# Side-chain requirements of a nanobody against a Geodermatophilaceae metal-binding protein

The site on this Geodermatophilaceae metal-binding protein posed a problem of fit. Its strands displayed mostly aliphatic side chains, and beside them lay a proline-rich C-terminal loop. A binder had to cover this largely nonpolar surface while leaving no buried backbone group without a hydrogen-bonding partner.

Target sequence: MSRRPVPGGDAGGPLVALCVGHRCAALRRLAGTADGVDQLAEAVRHTTGAVLVTADCLGRCDRAALAGLAHRSPGTGRPGPALWVSEVQTPERTAGLVAWVNAGGPGVAGTATDLPECLRAAVAGVGPPLRPA

Starting nanobody (VHH): QVQLVESGGGVVQPGRSLRLSCAASGFTIGDYNMGWYRQAPGKQRELVASINGDDGSTYYADSVKGRFTISRDNSKNTMYLQMNSLKPEDTAVYYCAKEYEIGGTKFVEVWGQGTQVTVSS

Co-folded model of the target and the binder:
């Protein structure tokens, strides 16, 4: 039996949790990727089910911008475990995040297997699921 | 499409009250953490009040505690901020936000457009 989204349900898709506070913005300017947040937001807008969530300060971004990558379940929209990636301000990882979103967020269901190599090499850990409530 | 629309801002004298509304569409507000933020000229945006989607518990910044009350009406898919005893320091653009929490850190998916509150003589 194939699974289909329930009527009125969520299609699911990638979720990116991104630091956009003053420190992270400074890191992006220094790396030459000041437009990276806008590029990622554009990719999210054009990818079915994709969600971008942001915070001003993660408390752990002293020298590296962080991003959390997760997949939201079809039907419920609830995210699975997040893979935390460091140094996402670099041009390579900015482009990698955009490409990962455009591709529908493959490989995040608890593993880093299908992440672009530049992101996979920078995985700092697995964290709790992002909670919708 | 997820949208938040604030209303109820205006110009009032100190000591008066205002009630802000945040109408949500594209999702059910009772399922998510929601918050009110404000940004005064030349300052960073700050959290004013929030309401937890799981249990309805509330948080208030110290500067507004006892004067402001966050609430929601799930039947209207609308969140409110009752602002009493307004002070000139409360002057700001007020935004509502759909929030996620990861490891104790709040993230925002969507902001409203903002509504101006000005408290002056």
């Amino acid at each position: 039996m194939s699974r289909r989204p329930v009527p009125g349900g969520d299609a699911g898709g990638p979720l990116v949790a991104l630091c956009v506070g003053h420190r992270c913005a400074a890191l992006r300017r220094l790396a030459g990727t000041a437009d990276g947040v806008d590029q990622l937001a554009e990719a999210v807008r054009h990818t079915t089910g994709a969600v971008l969530v942001t915070a001003d300060c993660l408390g752990r971004c002293d020298r590296a911008a962080l991003a959390g990558l997760a997949h939201r379940s079809p039907g419920t929209g609830r995210p699975g475990p997040a893979l935390w990636v460091s140094e996402v301000q670099t041009p390579e990882r900015t482009a990698g995040l955009v490409a990962w979103v455009n591709a529908g967020g493959p490989g995040v269901a608890g593993t880093a297997t299908d992440l672009p190599e530049c992101l996979r090499a920078a995985v700092a850990g697995v964290g709790p699921p992002l909670r919708p409530a | 499409q997820v949208q938040l629309v604030e209303s109820g801002g205006g110009v009032v004298q100190p000591g008066r009250s205002l009630r802000l509304s945040c109408a949500a569409s594209g999702f059910t507000i009772g399922d998510y953490n929601m918050g009110w933020y404000r940004q005064a000229p030349g300052k960073q945006r700050e959290l004013v009040a929030s309401i937890n989607g799981d249990d309805g518990s509330t948080y208030y910044a110290d500067s507004v505690k006892g004067r402001f009350t966050i609430s929601r009406d799930n039947s209207k898919n609308t969140m409110y901020l009752q602002m009493n005893s307004l002070k000139p320091e409360d002057t700001a653009v007020y935004y509502c936000a759909k929030e996620y929490e990861i490891g104790g850190t709040k993230f925002v998916e969507v902001w409203g457009q903002g509504t101006q509150v000005t408290v002056s003589s």

All structures and binding outcomes were computed, and none was measured. Numbering is sequential along each chain and follows no antibody scheme. Every substitution was made in the binder and compared with the reference, the best design up to that step.

In the starting model, the binder's CDR3 supplied most of the interface. Its Phe107 lay against target Ala17, Val53, Thr54, Ala55 and Leu58, and its Tyr100 against target Leu15, Val53, Arg131 and Pro132. Binder Val108, Glu109 and the CDR1 residue Tyr32 made the other main contacts.

## 1. Y32N+E101D+V108S

The prediction placed Y32N+E101D+V108S below the reference. Binder Tyr32 had rested on target Pro132, Glu101 had grazed target Leu130 and Arg131, and Val108 had shared a backbone hydrogen bond with target Thr54. The variant had no reliable pose, and no single substitution could be blamed.

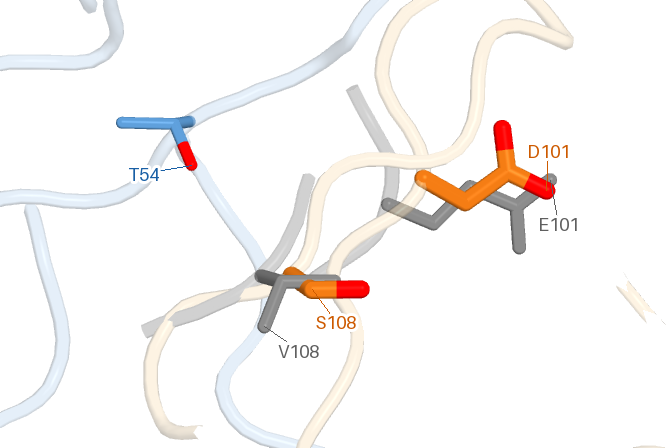
V108S and E101D overlaid on the earlier pose near target Thr54, with old side chains gray, new ones orange and target residues blue. The close-ups each come from a single predicted structure, whose polar contacts are dashed; the text follows the consensus of the predictions, so the two can differ.

## 2. F107Y

F107Y was predicted to weaken binding. The binder's phenyl ring had occupied the mostly nonpolar patch around target Ala17, Val53 and Leu58. The variant could not be placed with confidence, but the patch plausibly offered the added hydroxyl neither room nor a partner.

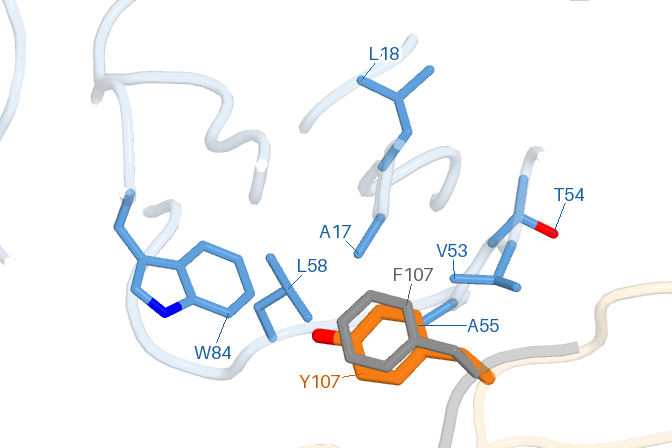
F107Y overlaid on the earlier pose, near target Ala17, Val53 and Leu58.

## 3. Y32F+G53Y+F107L

For Y32F+G53Y+F107L, the computed verdict was an impaired binder. The substitutions removed a hydroxyl from the ring on target Pro132, added bulk to CDR2 beside target Ala133, and replaced the flat ring of binder Phe107 with a branched chain. No dependable pose emerged, and the three effects were inseparable.

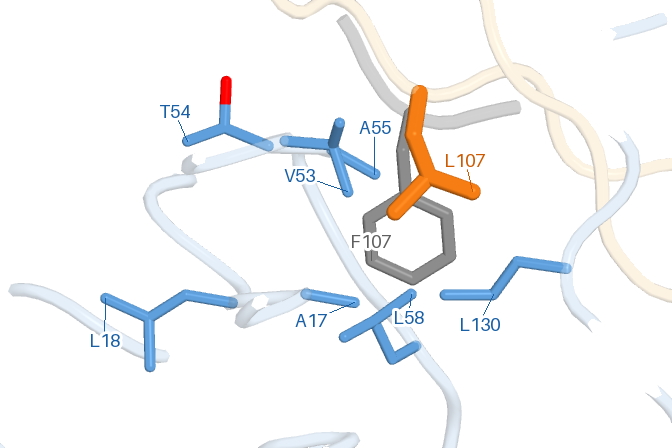
F107L with target Ala17, Val53, Leu58 and Leu130.

## 4. V108N

With V108N introduced, binding was expected to suffer. Binder Val108 had bonded to target Thr54 through its backbone, which asparagine also has, so that contact did not explain why the pose became uncertain. Valine's preference for an extended backbone may have helped to align the bond.

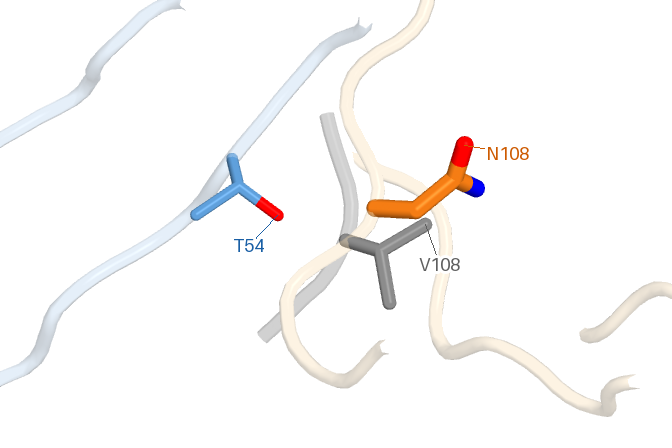
V108N beside target Thr54.

## 5. F107V

F107V ranked below the reference in the modelling. Binder Phe107 had reached from target Ala17 to Leu58, whereas the valine variant found no convincing placement. Because valine is also hydrophobic, the result suggested that size or shape mattered as well.

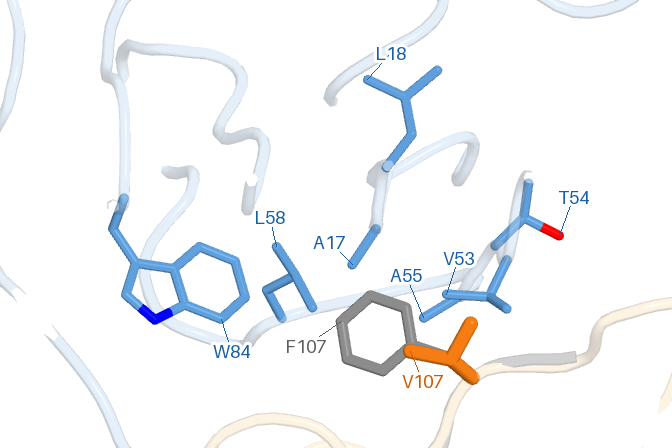
F107V superposed on the earlier pose, near target Ala17, Val53 and Leu58.

## 6. I102F+K106F+V108I

The modelled effect of I102F+K106F+V108I was weaker binding. Binder Ile102 had only brushed target Ala17, Pro128 and Leu130, and Lys106 target Thr54 and Ala55, next to the backbone bond of Val108. Adding nonpolar bulk at all three positions left the pose unresolved, with no evident culprit.

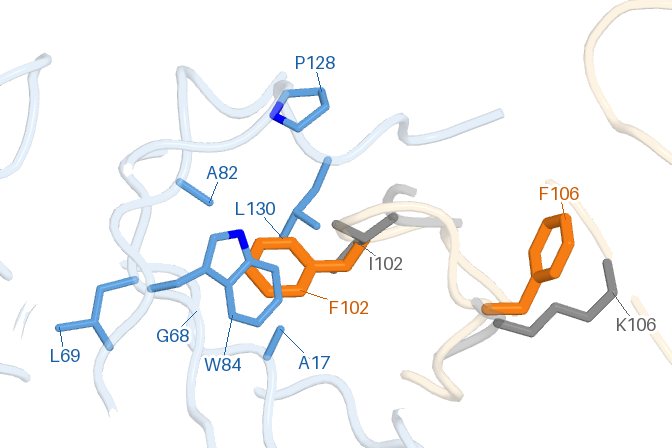
I102F and K106F on the earlier pose, with target Ala17, Trp84, Pro128 and Leu130.

## 7. Y32I+D54Q+F107V

The Y32I+D54Q+F107V variant was predicted to be a poorer binder. It lacked the ring that had met target Pro132 and the CDR2 charge near target Ala133, and its placement was uncertain. F107V had already been unfavorable alone, so little could be learned about its companions.

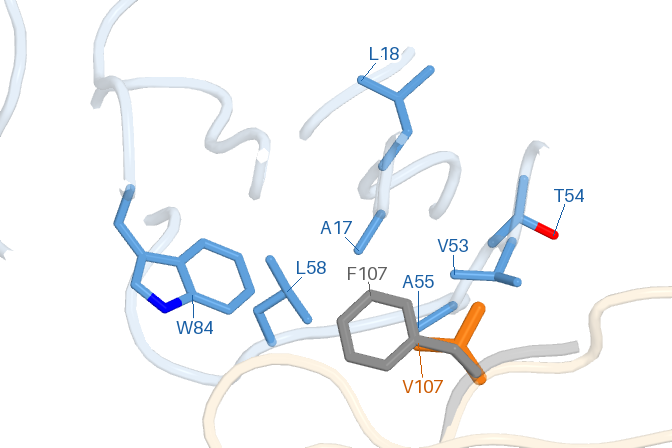
F107V on the earlier pose, with target Ala17, Val53 and Leu58.

## 8. F107I

Introducing F107I led to a predicted impairment. Although larger than valine, isoleucine likewise gave no trustworthy pose on the patch around target Val53 and Leu58. A branched aliphatic chain probably could not reproduce the broad face of a phenyl ring.

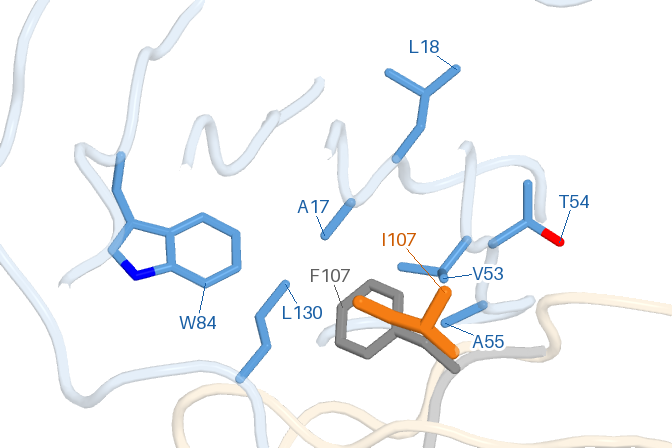
F107I overlaid on the earlier pose, near target Ala17, Val53 and Trp84.

## 9. D31Y+D54R+F107R

The calculation put D31Y+D54R+F107R behind the reference. Binder Asp31 and Asp54 had made only glancing contact with the target's C-terminal end, whereas Phe107 had been central. A charge on its nonpolar patch was a likely cost, although this was not isolated and no reliable pose confirmed it.

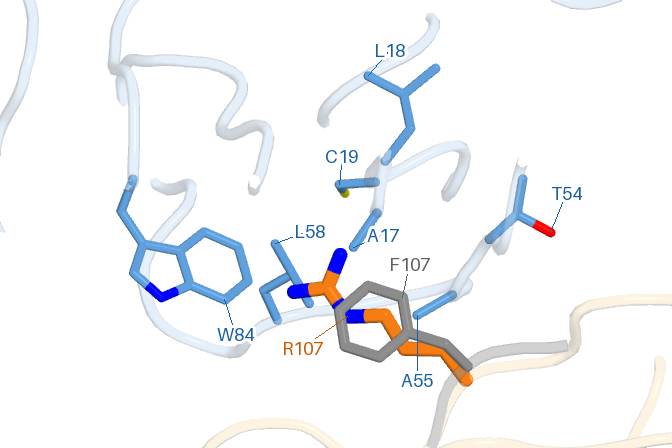
F107R on the earlier pose, with target Ala17, Ala55 and Leu58.

## 10. I102H+K106I+F107H

I102H+K106I+F107H weakened predicted binding. Polar imidazoles replaced nonpolar side chains near target Leu130 and Leu58, and the binder lost a lysine at the fringe of target Thr54. The pose was indeterminate, but the cost of stripping water from histidine may have contributed.

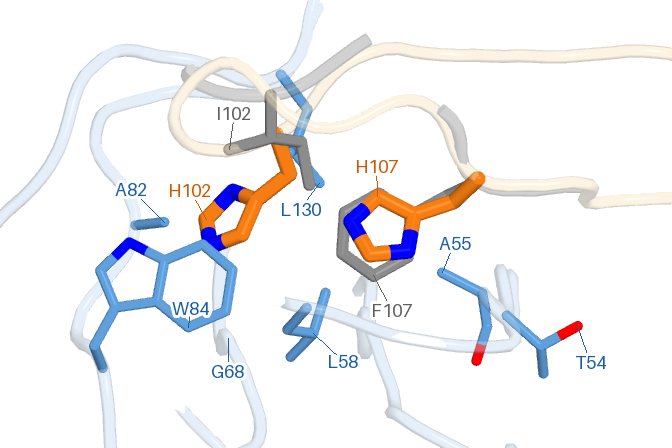
F107H and I102H on the earlier pose, with target Leu58, Trp84 and Leu130.

## 11. Y100H

For Y100H, the prediction was an impaired binder. Binder Tyr100 had bridged the target's strand residues Leu15 and Val53 and its loop residues Arg131 and Pro132. The variant had no well-defined pose, and its smaller, more polar ring was presumably less able to join the two surfaces.

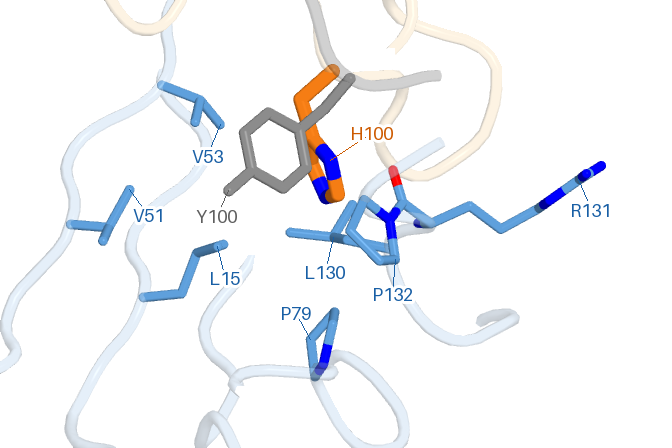
Y100H superposed on the earlier pose, near target Leu15, Val53, Arg131 and Pro132.

## 12. Y100R+K106L+E109I

With Y100R+K106L+E109I in place, binding was expected to decline. The binder gave up its bridging tyrosine, the peripheral Lys106, and Glu109, which had lain against target Val51 and Val53. Isoleucine might in principle suit those valines, but this combination yielded no credible pose and could not show whether it did.

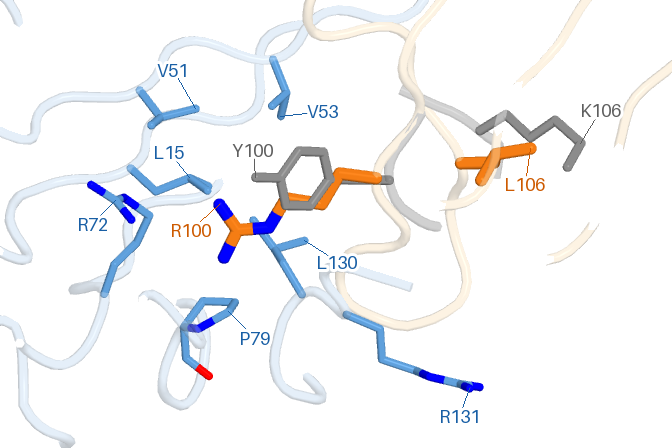
Y100R and K106L on the earlier pose, with target Leu15, Val53, Arg72 and Arg131.

## 13. I102L

The prediction placed I102L far above the reference. Where binder Ile102 had merely skimmed target Ala17, Pro128 and Leu130, leucine settled against Pro128 and Leu130. The two side chains are isomers, so the gain probably arose from shape: moving the branch one carbon outward may have let it fit the target's loop.

In this model, binder Glu101 also formed a backbone hydrogen bond with target Arg131, and binder Asn33 another with target Pro132. The I102L variant became the reference.

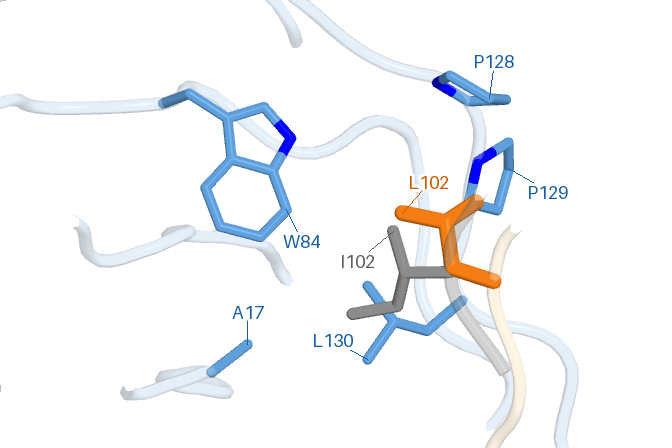
I102L with target Pro128, Pro129 and Leu130.

## 14. Y32W+E101R+E109R

Y32W+E101R+E109R was predicted to weaken binding greatly. It enlarged the ring on target Pro132 and reversed two binder charges, at Glu101, backbone-bonded to target Arg131, and at Glu109, against target Val51 and Val53. Repulsion from Arg131 or crowding was conceivable, but without a secure pose the cause remained open.

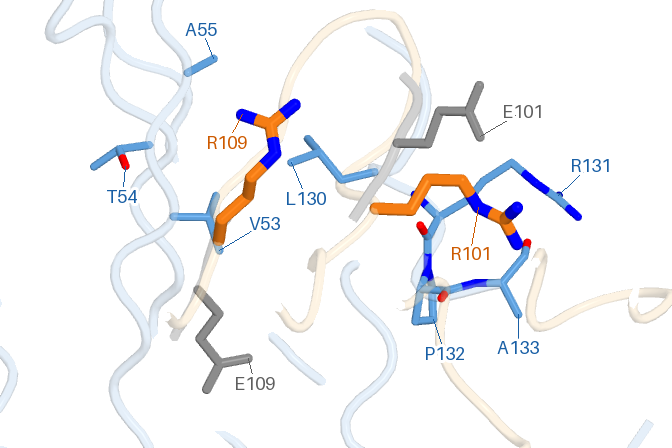
E109R and E101R on the earlier pose, with target Val53, Arg131 and Pro132.

## 15. N33S

The computed verdict on N33S was a much poorer binder. Serine kept the backbone hydrogen bond from this CDR1 position to target Pro132 but lost the contact that asparagine had made with target Ala133. The shorter side chain may have left the target's terminus less well held, at least in this sequence background.

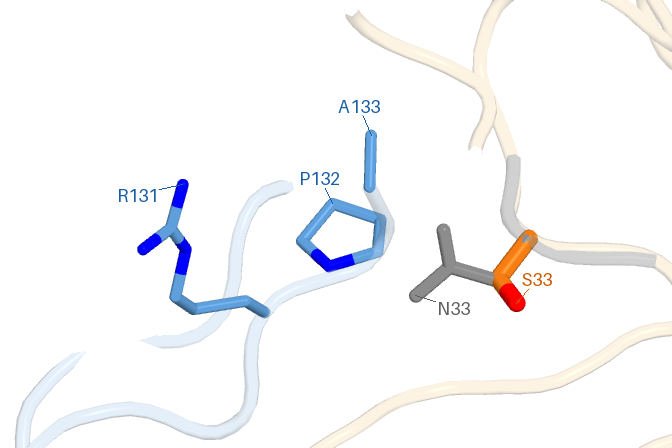
N33S beside target Arg131, Pro132 and Ala133.

## 16. I29F+N33S+E99L

When I29F+N33S+E99L was introduced, predicted binding improved, and the variant became the reference. Binder position 29 had no persistent target contact before or after, position 99 remained marginally in touch with target Pro132, and Ser33 again kept only its backbone bond to that proline.

The contacts thus did not explain the gain. Since N33S alone had been strongly unfavorable, I29F, E99L or both apparently compensated for it, perhaps by changing how the binder's own loops were supported.

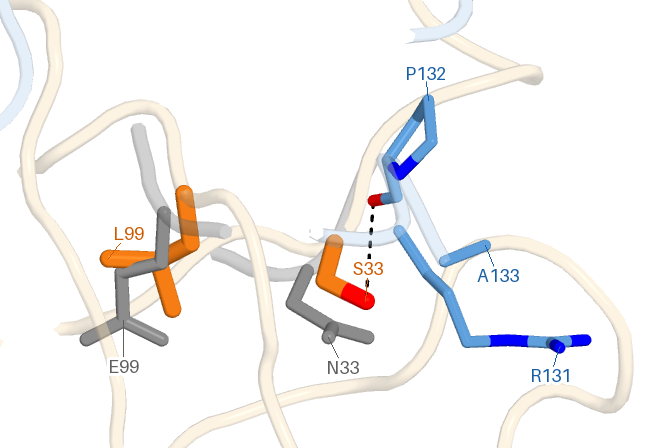
N33S and E99L with target Arg131, Pro132 and Ala133.

## 17. N52D

N52D fell far below the reference in the modelling. Both asparagine and aspartate at this CDR2 position made only slight contact with target Ala133, so the contacts gave no explanation. Ala133 ended the modelled chain, and a new negative charge near its terminal carboxylate may have been unfavorable.

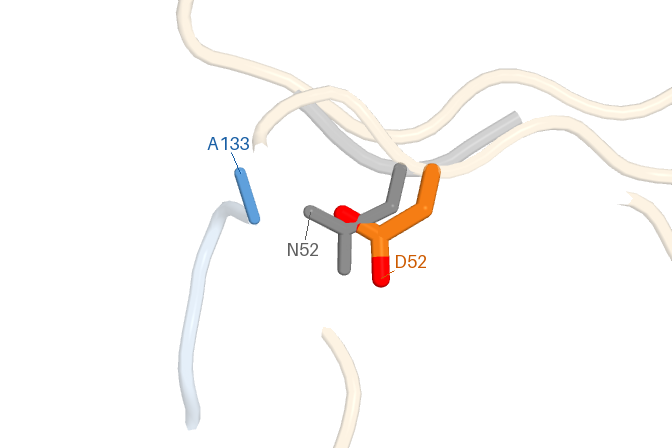
N52D beside target Ala133.

## The resulting design and the demands of the site

The best design came from step 16 and carried I29F+N33S+E99L+I102L. It was predicted to bind far better than the starting nanobody, and its interface was modelled with moderate confidence.

Final sequence: QVQLVESGGGVVQPGRSLRLSCAASGFTFGDYSMGWYRQAPGKQRELVASINGDDGSTYYADSVKGRFTISRDNSKNTMYLQMNSLKPEDTAVYYCAKLYELGGTKFVEVWGQGTQVTVSS

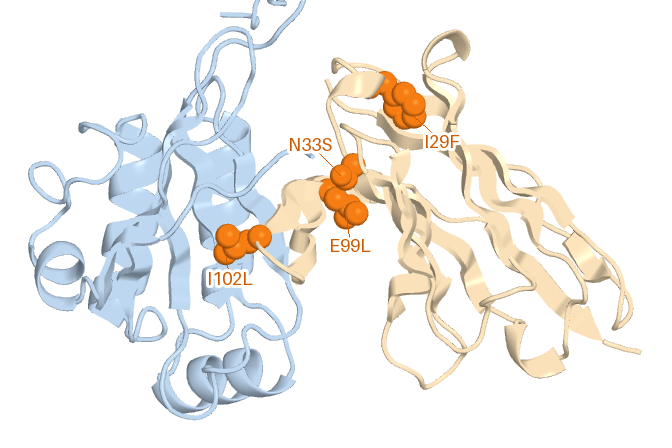
The whole final complex, with the target pale blue, the binder pale orange and side chains that differ from the start as orange spheres.

The predictions favored a CDR3 that covered both the target's strands and its terminal loop. This meant phenylalanine at binder position 107 on the patch around target Val53 and Leu58, tyrosine at 100 spanning target Leu15 to Pro132, and leucine at 102 against target Pro128. All three converged on target Leu130 in the final model.

Backbone hydrogen bonds joined binder Ser33, Glu101 and Val108 to target Pro132, Arg131 and Thr54, respectively. Around them, binder Tyr32 rested on target Pro132, Asp54 on target Ala133, and Glu109 on target Val51 and Val53, although these three were never varied alone.

In the binder, the predictions argued against a hydroxylated ring or a β-branched chain at 107, histidine at 100, asparagine at 108 and aspartate at 52, and they accepted Ser33 only alongside Phe29 and Leu99. Overall, they favored keeping the two CDR3 aromatic anchors and matching nonpolar shape to the target's loop.